**Researcher:** A lone tyrosine is the only aromatic residue in this helical site on FlgN, a flagellar biosynthesis protein from Clostridium.

The target sequence is MVEELKKILIEEERELKGLLDLLDKQYELTIKKEIYALESIVEDIISKNKDVAETEVKRRKLLGNNSISDVVINSQDKELDEIYRRIQKLLNEIKLQKDTNEILIKQQLSFTNKILSLINPKRNVTTYNSYGNIKR

The starting binder, a nanobody, is QVQLVESGGGLVRPGGSLRLSCAASGSDFILYAMGWYRQAPGKQRELVARIGFFGITAYADSVKGRFTISRDNAKNAVYLQMNSLKPEDTAVYYCNARGLNTPSDDYWGQGTQVTVSS

Predicted complex (target, then binder):
């Protein structure tokens, strides 16, 4: 159990690092207003989140009804404890970066929609095909 | 949570046109990439068209030049204008909303039937 759990957690750690890298890039693209890259990176992020979810299923199957924190504590295995702590830190960093990105993207989209409304005040309905284009 | 309702499906002759609509309710619509997918009986659901948060569009090769996706953020709606319809376009068409970062933030409508027949 402990050795198989280590293998699963190492896989999960690698996937979480990849997810954080994508979220860091999403932040950079948002600041730089790189619209096409912003839209394409979302699919990469969703795909990476699916990889993480699949690995979490493997972990839950291995542990059954056992708590991962109890298994880590009771094992007294220093390597397992270190891997678990790194994963907890990664999860906190991911949550913070994800929340930050969402706020910034929402603000940017809300501002863009407001500006388009002001530029075309005579039109009652705005239909987008791309930013700045109005379609009837 | 987001709810999606499609409309505008029906029976049309080859070469005809239809306009599908998808009304969204619930969370912030502007944070969702929107898409139209279709599924013929016994086949896997396939992408028809997507429109992203910033309005960038993508189309399946089989519909390029014939179909146009658009969104109206003020009305929380997405549309699919389908022109020059062919019998092979016959399917149930589903609206999809996909959030920024989370697979579970992926919502589907119940679908609307499009039938293209002589």

Numbering is sequential along each chain. How do the two meet?

**Modeller:** Structures and outcomes alike come from computer predictions of the interface, with nothing measured in a lab. The binder's CDR2 loop lies against that tyrosine, target Tyr36, and its neighbours Ile35 and Glu39. CDR1 meets target Lys106 and Leu109, while CDR3 reaches target Gln26 and Asn49.

**Researcher:** In CDR3, binder Asn101 touches target Ile45 and Lys98, and hydrogen bonds to Gln26 and, through the backbone, Asn49. What does asparagine 101 to tyrosine do?

**Modeller:** Predicted binding is greatly improved, and this becomes the working design. The pose shifts, and Tyr101 keeps those partners while adding target Leu23 and Glu102. Its ring probably fills the space between helices better, while the hydroxyl still offers a hydrogen bond.

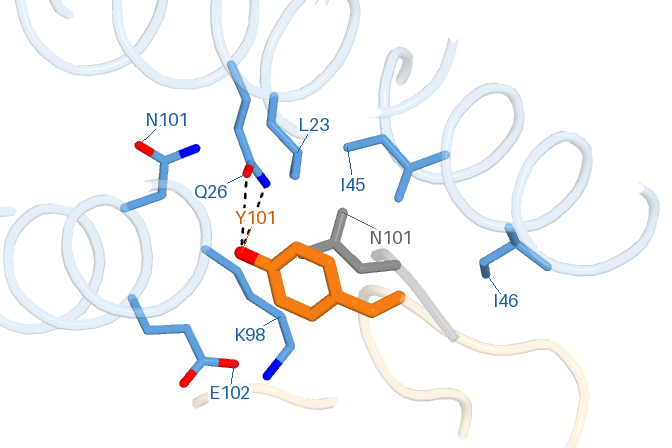
Asparagine 101 to tyrosine, with the old side chain gray, the new one orange and target residues, including Leu23, Gln26 and Ile45, blue. Throughout, dashed lines are the polar contacts of just the one model drawn; the description keeps to bonds found in a majority of the models.

**Researcher:** Binder Phe53 now rests against target Leu38, Glu39, Val42 and Ile105, while binder Leu100 only grazes Val42, Ile45, Ile46 and Ile105. What about phenylalanine 53 to isoleucine with leucine 100 to methionine?

**Modeller:** This design is predicted to bind better, so both edits stay. Ile53 retains only a backbone hydrogen bond to target Glu39, and binder Gly55 loses its own, but Met100 settles against target Val42 and Ile105. Flexible methionine may fit that hydrophobic patch better, though neither edit can be credited alone.

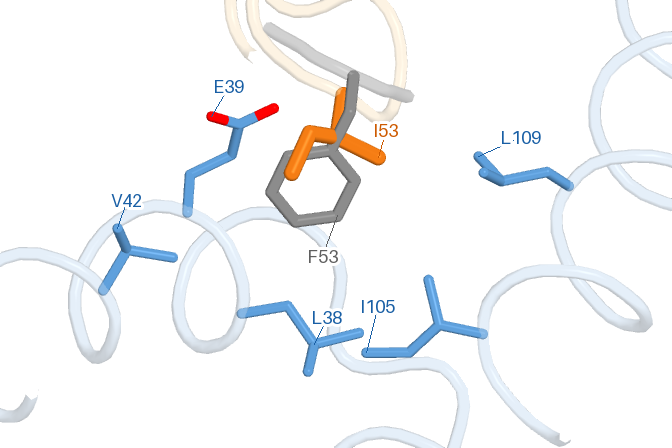
Phenylalanine 53 to isoleucine, beside target Leu38, Glu39, Val42 and Ile105.

**Researcher:** Binder Ile53 has just that backbone bond, and Gly99 skims target Val42 and Ile46. How does isoleucine 53 to threonine fare with glycine 99 to arginine?

**Modeller:** Predicted binding is sharply reduced, and neither edit is kept. Arg99 forms a salt bridge with target Glu102 and Thr53 reaches target Leu109, but the pose moves. Binder Leu31 and Met100 lose target Ile105, and Tyr101 loses target Leu23. The lost hydrophobic packing may outweigh the gains.

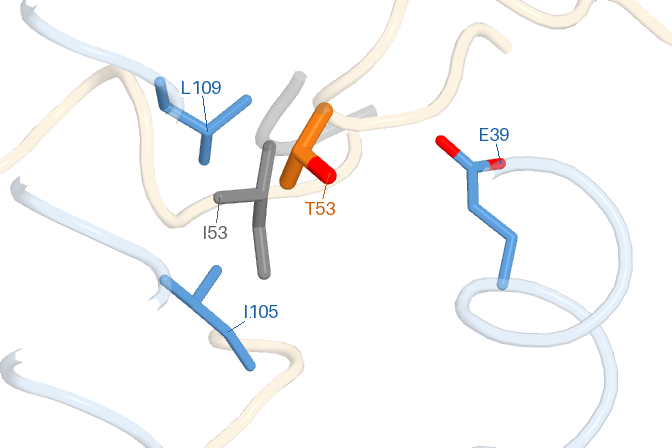
Isoleucine 53 to threonine, near target Glu39, Ile105 and Leu109.

**Researcher:** Binder Pro103, in CDR3, leans on target Ile46 and Lys50. What follows from proline 103 to alanine?

**Modeller:** Predicted binding is essentially unchanged, so the working design keeps proline. Ala103 hardly reaches target Ile46, but the pose shifts and binder Thr102 meets target Asn49, perhaps compensating.

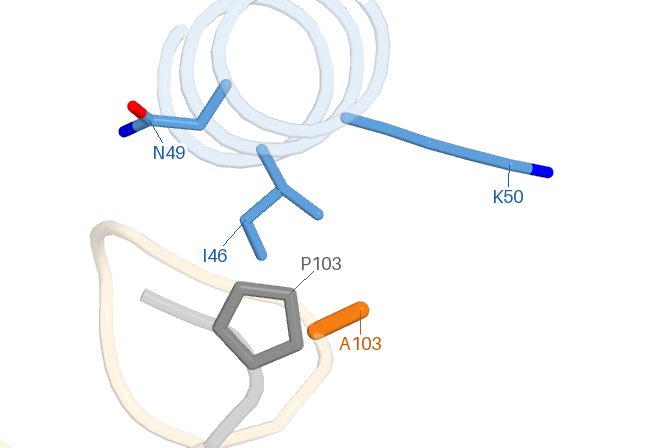
Proline 103 to alanine, beside target Ile46, Asn49 and Lys50.

**Researcher:** And alanine 58 to asparagine? That CDR2 alanine has no consistent contact with the target.

**Modeller:** The design is predicted to bind about as well, and is set aside. Although the pose shifts, Asn58 finds no lasting partner either, which probably explains the indifference.

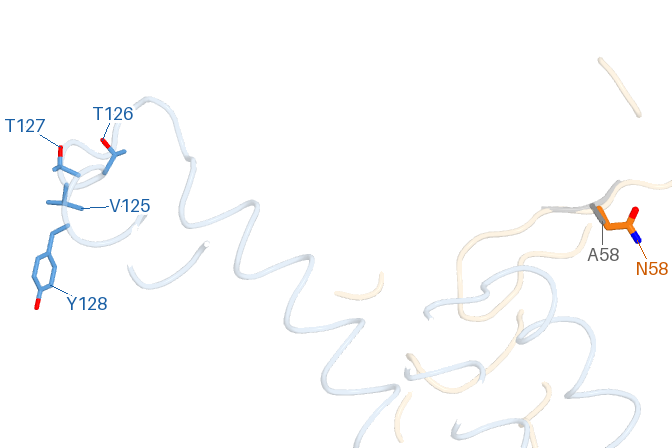
Alanine 58 to asparagine, with target Val125 through Tyr128.

**Researcher:** Suppose alanine 58 to tyrosine, at that same idle position, accompanies tyrosine 101 to isoleucine. That replaces the ring lying among target Leu23, Gln26, Ile45, Lys98 and Glu102.

**Modeller:** It is predicted to bind far worse, and both edits are dropped. The binder cannot be placed reliably, so there are no new contacts to read. Losing the ring and hydroxyl at 101 is a plausible cause, but position 58 could contribute.

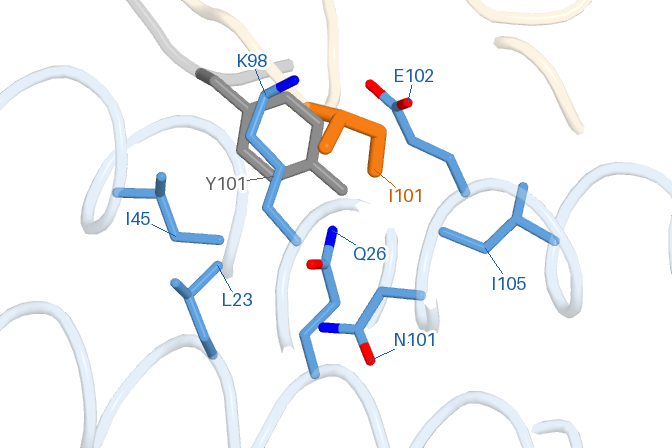
Tyrosine 101 to isoleucine, laid onto the earlier design's pose among target Leu23, Gln26, Ile45 and Lys98.

**Researcher:** In CDR2, Ile56 touches target Ile35, Tyr36 and Glu39. In CDR3, Pro103 still meets target Ile46 and Lys50, and Asp106 has no regular partner. What of isoleucine 56 to leucine, proline 103 to alanine and aspartate 106 to asparagine together?

**Modeller:** Predicted binding is improved, and all three enter the working design. Leu56 has the same neighbours, Ala103 just brushes target Ile46, and Asn106 stays unengaged, so the contacts don't explain the gain. The alanine edit was neutral alone, which suggests a role for leucine's shape or the removed negative charge.

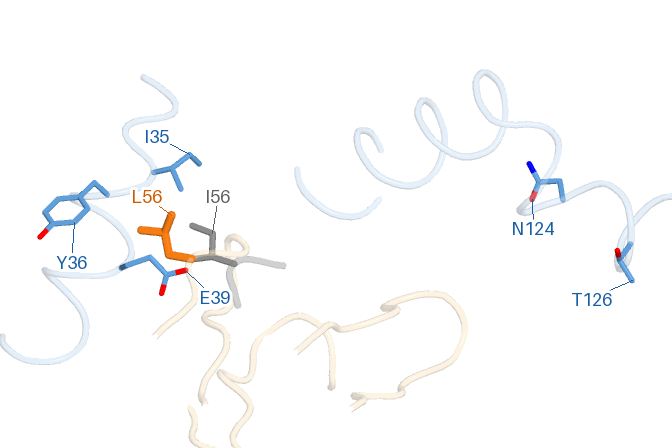
Isoleucine 56 to leucine, beside target Ile35, Tyr36 and Glu39.

**Researcher:** Binder Met100 covers target Val42 and Ile105, and binder Thr102 rests on target Asn49. What happens with methionine 100 to isoleucine and threonine 102 to serine?

**Modeller:** Together they reduce predicted binding, so the working design stands. Ile100 keeps target Val42 but loses Ile105, and Ser102 only skims target Ile46 and Asn49. Shorter reach at 100 and a missing methyl at 102 could each loosen the fit.

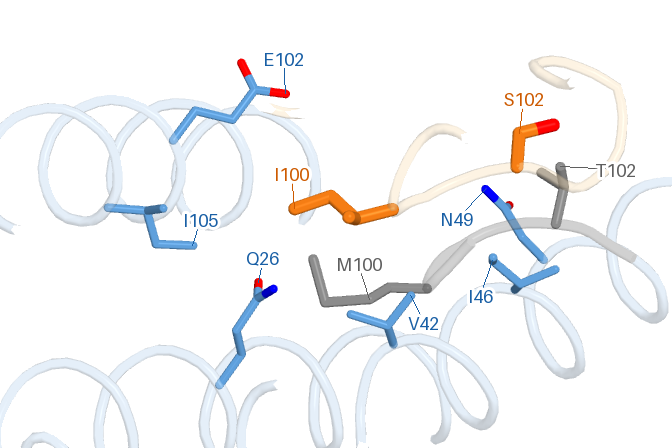
Methionine 100 to isoleucine and threonine 102 to serine, near target Val42, Ile46, Asn49 and Ile105.

**Researcher:** Binder Gly99 makes only glancing contact with target Val42 and Ile46. How about glycine 99 to tyrosine alone?

**Modeller:** That design is predicted to bind worse and is not adopted. Tyr99 hydrogen bonds to target Glu102, but the binder shifts and its Leu31 loses target Ile105. Accommodating the ring may cost more than the bond returns.

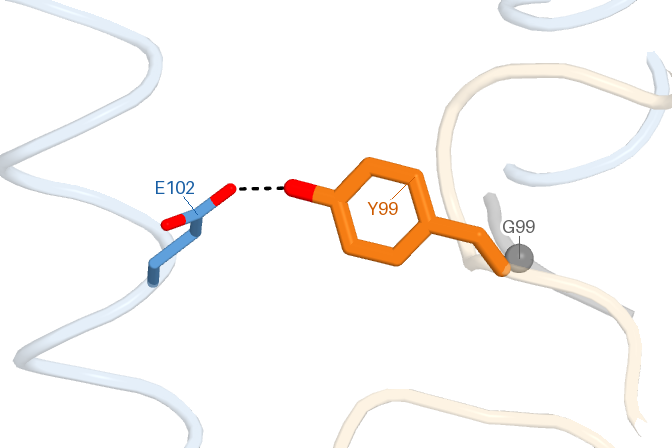
Glycine 99 to tyrosine near target Glu102, with the old binder laid onto the new pose.

**Researcher:** And glycine 99 to glutamine, at the same lightly touching position?

**Modeller:** Predicted binding is greatly reduced, so glycine stays. Gln99 scarcely meets target Ile46. In the altered pose, Met100 loses target Ile105, Tyr101 loses its backbone bond to target Asn49, and binder Asp28 approaches the similarly charged target Glu102. The loop may depend on glycine's small size or backbone freedom.

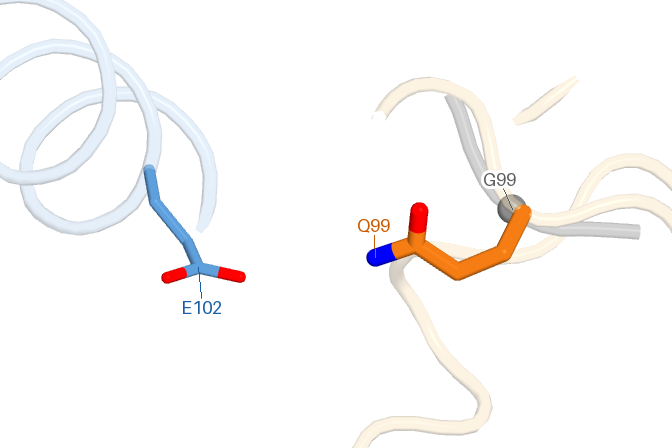
Glycine 99 to glutamine, with target Glu102.

**Researcher:** In CDR1, Asp28 forms a salt bridge with target Lys106. What if aspartate 28 to glutamine joins glycine 99 to leucine, beside target Val42 and Ile46, and tyrosine 101 to arginine, in the pocket by target Leu23 and Gln26?

**Modeller:** The prediction is for much worse binding, and none is retained. No dependable arrangement emerges. The lost charge pair, a crowded loop or a positive side chain near target Lys98 could each be responsible.

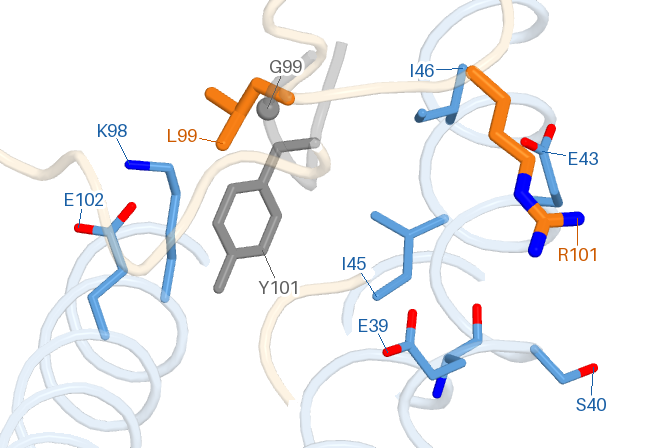
Tyrosine 101 to arginine and glycine 99 to leucine, laid onto the earlier design's pose near target Glu43, Ile45, Ile46 and Lys98.

**Researcher:** In CDR2, Phe54 nestles among target Ile35, Leu38, Glu39, Ile105 and Leu109. How does phenylalanine 54 to leucine do alongside tyrosine 101 to isoleucine, in the target's Gln26 pocket?

**Modeller:** Predicted binding falls steeply, leaving the working design as it is. The binder's placement is too uncertain to give contacts. Smaller aliphatic side chains may underfill the spaces both rings occupy, though their effects can't be separated.

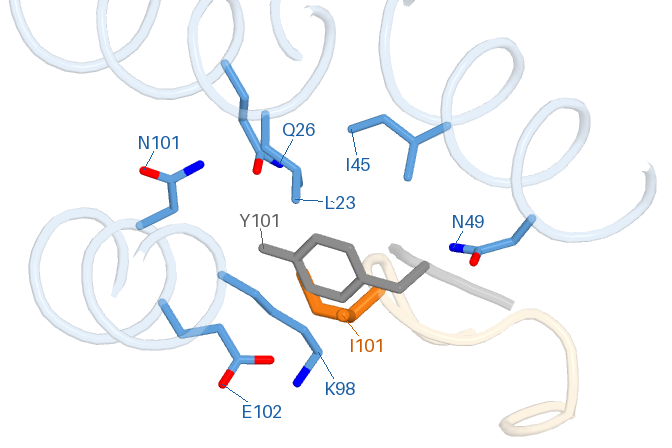
Tyrosine 101 to isoleucine, laid onto the earlier design's pose beside target Leu23, Gln26, Ile45 and Asn49.

**Researcher:** What does tyrosine 101 to asparagine do by itself? The tyrosine still touches target Leu23, Ile45, Lys98 and Glu102, and bonds to Gln26 and Asn49.

**Modeller:** With the starting residue restored, the design is predicted to bind far worse, so tyrosine remains. Binder Asn101 keeps target Lys98 and the Asn49 backbone bond, and hydrogen bonds to Glu102, but loses Leu23, Gln26 and Ile45. This isolates tyrosine's value and suggests that polar bonds alone cannot replace filling the pocket.

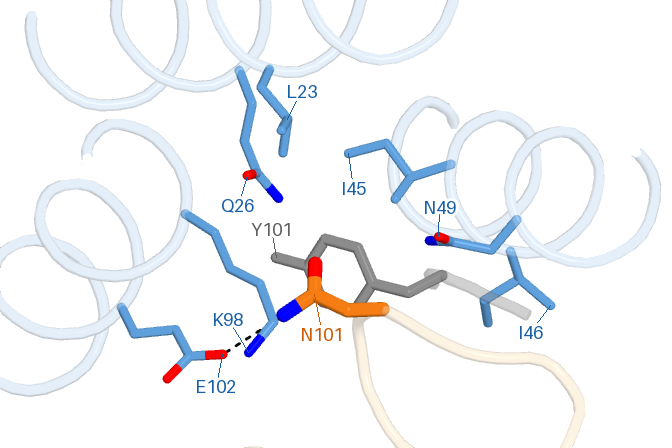
Tyrosine 101 to asparagine, among target Leu23, Gln26, Ile45 and Glu102.

**Researcher:** Binder Phe54 and Leu56 share target Ile35 and Glu39, while binder Arg98, in CDR3, grazes target Ile46. What comes of phenylalanine 54 to glycine, leucine 56 to tyrosine and arginine 98 to glutamate?

**Modeller:** Predicted binding is much reduced, and the edits are discarded. Without a trustworthy pose, the cause is unclear. Glycine removes a large hydrophobic side chain, tyrosine adds bulk, and glutamate brings negative charge toward an acidic helix, so any might contribute.

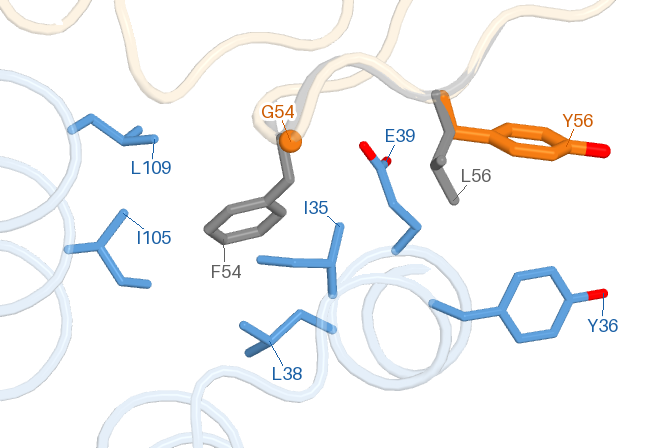
Phenylalanine 54 to glycine and leucine 56 to tyrosine, laid onto the earlier design's pose by target Ile35, Tyr36, Leu38 and Glu39.

**Researcher:** Binder Leu56 lies against target Ile35, Tyr36 and Glu39, and Tyr101 reaches target Leu23, Gln26 and Ile45. What about leucine 56 to phenylalanine with tyrosine 101 to leucine?

**Modeller:** This design is predicted to bind much worse and is not carried forward. Phe56 keeps the same partners, but Leu101 holds only target Lys98, Glu102 and the Asn49 backbone bond. The pose moves, and binder Phe54 loses target Ile105. The emptier pocket is the likelier cause, although phenylalanine may share the blame.

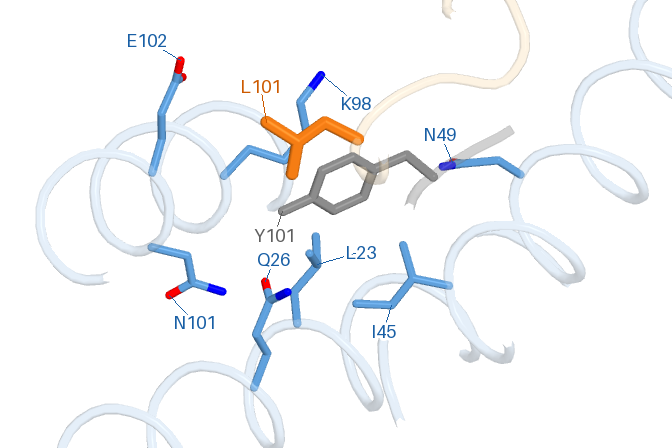
Tyrosine 101 to leucine, among target Leu23, Gln26, Lys98 and Glu102.

**Researcher:** Which design is best overall?

**Modeller:** The working design, which is predicted to bind far better than the start. It carries phenylalanine 53 to isoleucine, isoleucine 56 to leucine, leucine 100 to methionine, asparagine 101 to tyrosine, proline 103 to alanine and aspartate 106 to asparagine.

Its sequence is QVQLVESGGGLVRPGGSLRLSCAASGSDFILYAMGWYRQAPGKQRELVARIGIFGLTAYADSVKGRFTISRDNAKNAVYLQMNSLKPEDTAVYYCNARGMYTASDNYWGQGTQVTVSS

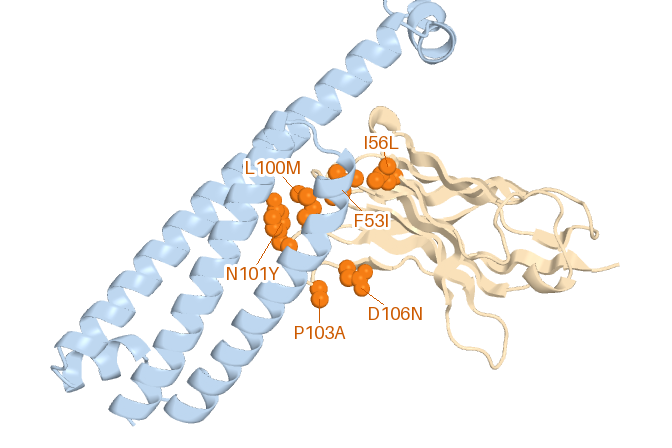
The whole final complex, with the target pale blue, the binder pale orange and side chains that differ from the start as orange spheres.

**Researcher:** So what does this target want from a binder?

**Modeller:** The predictions most clearly favor tyrosine at binder position 101, packed between target Leu23, Ile45, Lys98 and Glu102 and hydrogen bonded to Gln26. Beside it, they favor glycine at 99 and, less certainly, a long, flexible hydrophobic residue at 100 spanning target Val42 and Ile105.

Binder Phe54 and Leu56 cover the largely hydrophobic surface around target Ile35 and Tyr36. Binder Ile30 and Leu31 add packing around target Lys106, which pairs with the binder's acidic Asp28. None of these is edited alone, so their roles rest mainly on modelled contacts. Binder position 58 tolerates asparagine, and 103 tolerates alanine.

The predictions argue against adding a side chain at 99, replacing the ring at 101, or trading packing against target Leu23 and Ile105 for a polar bond to Glu102.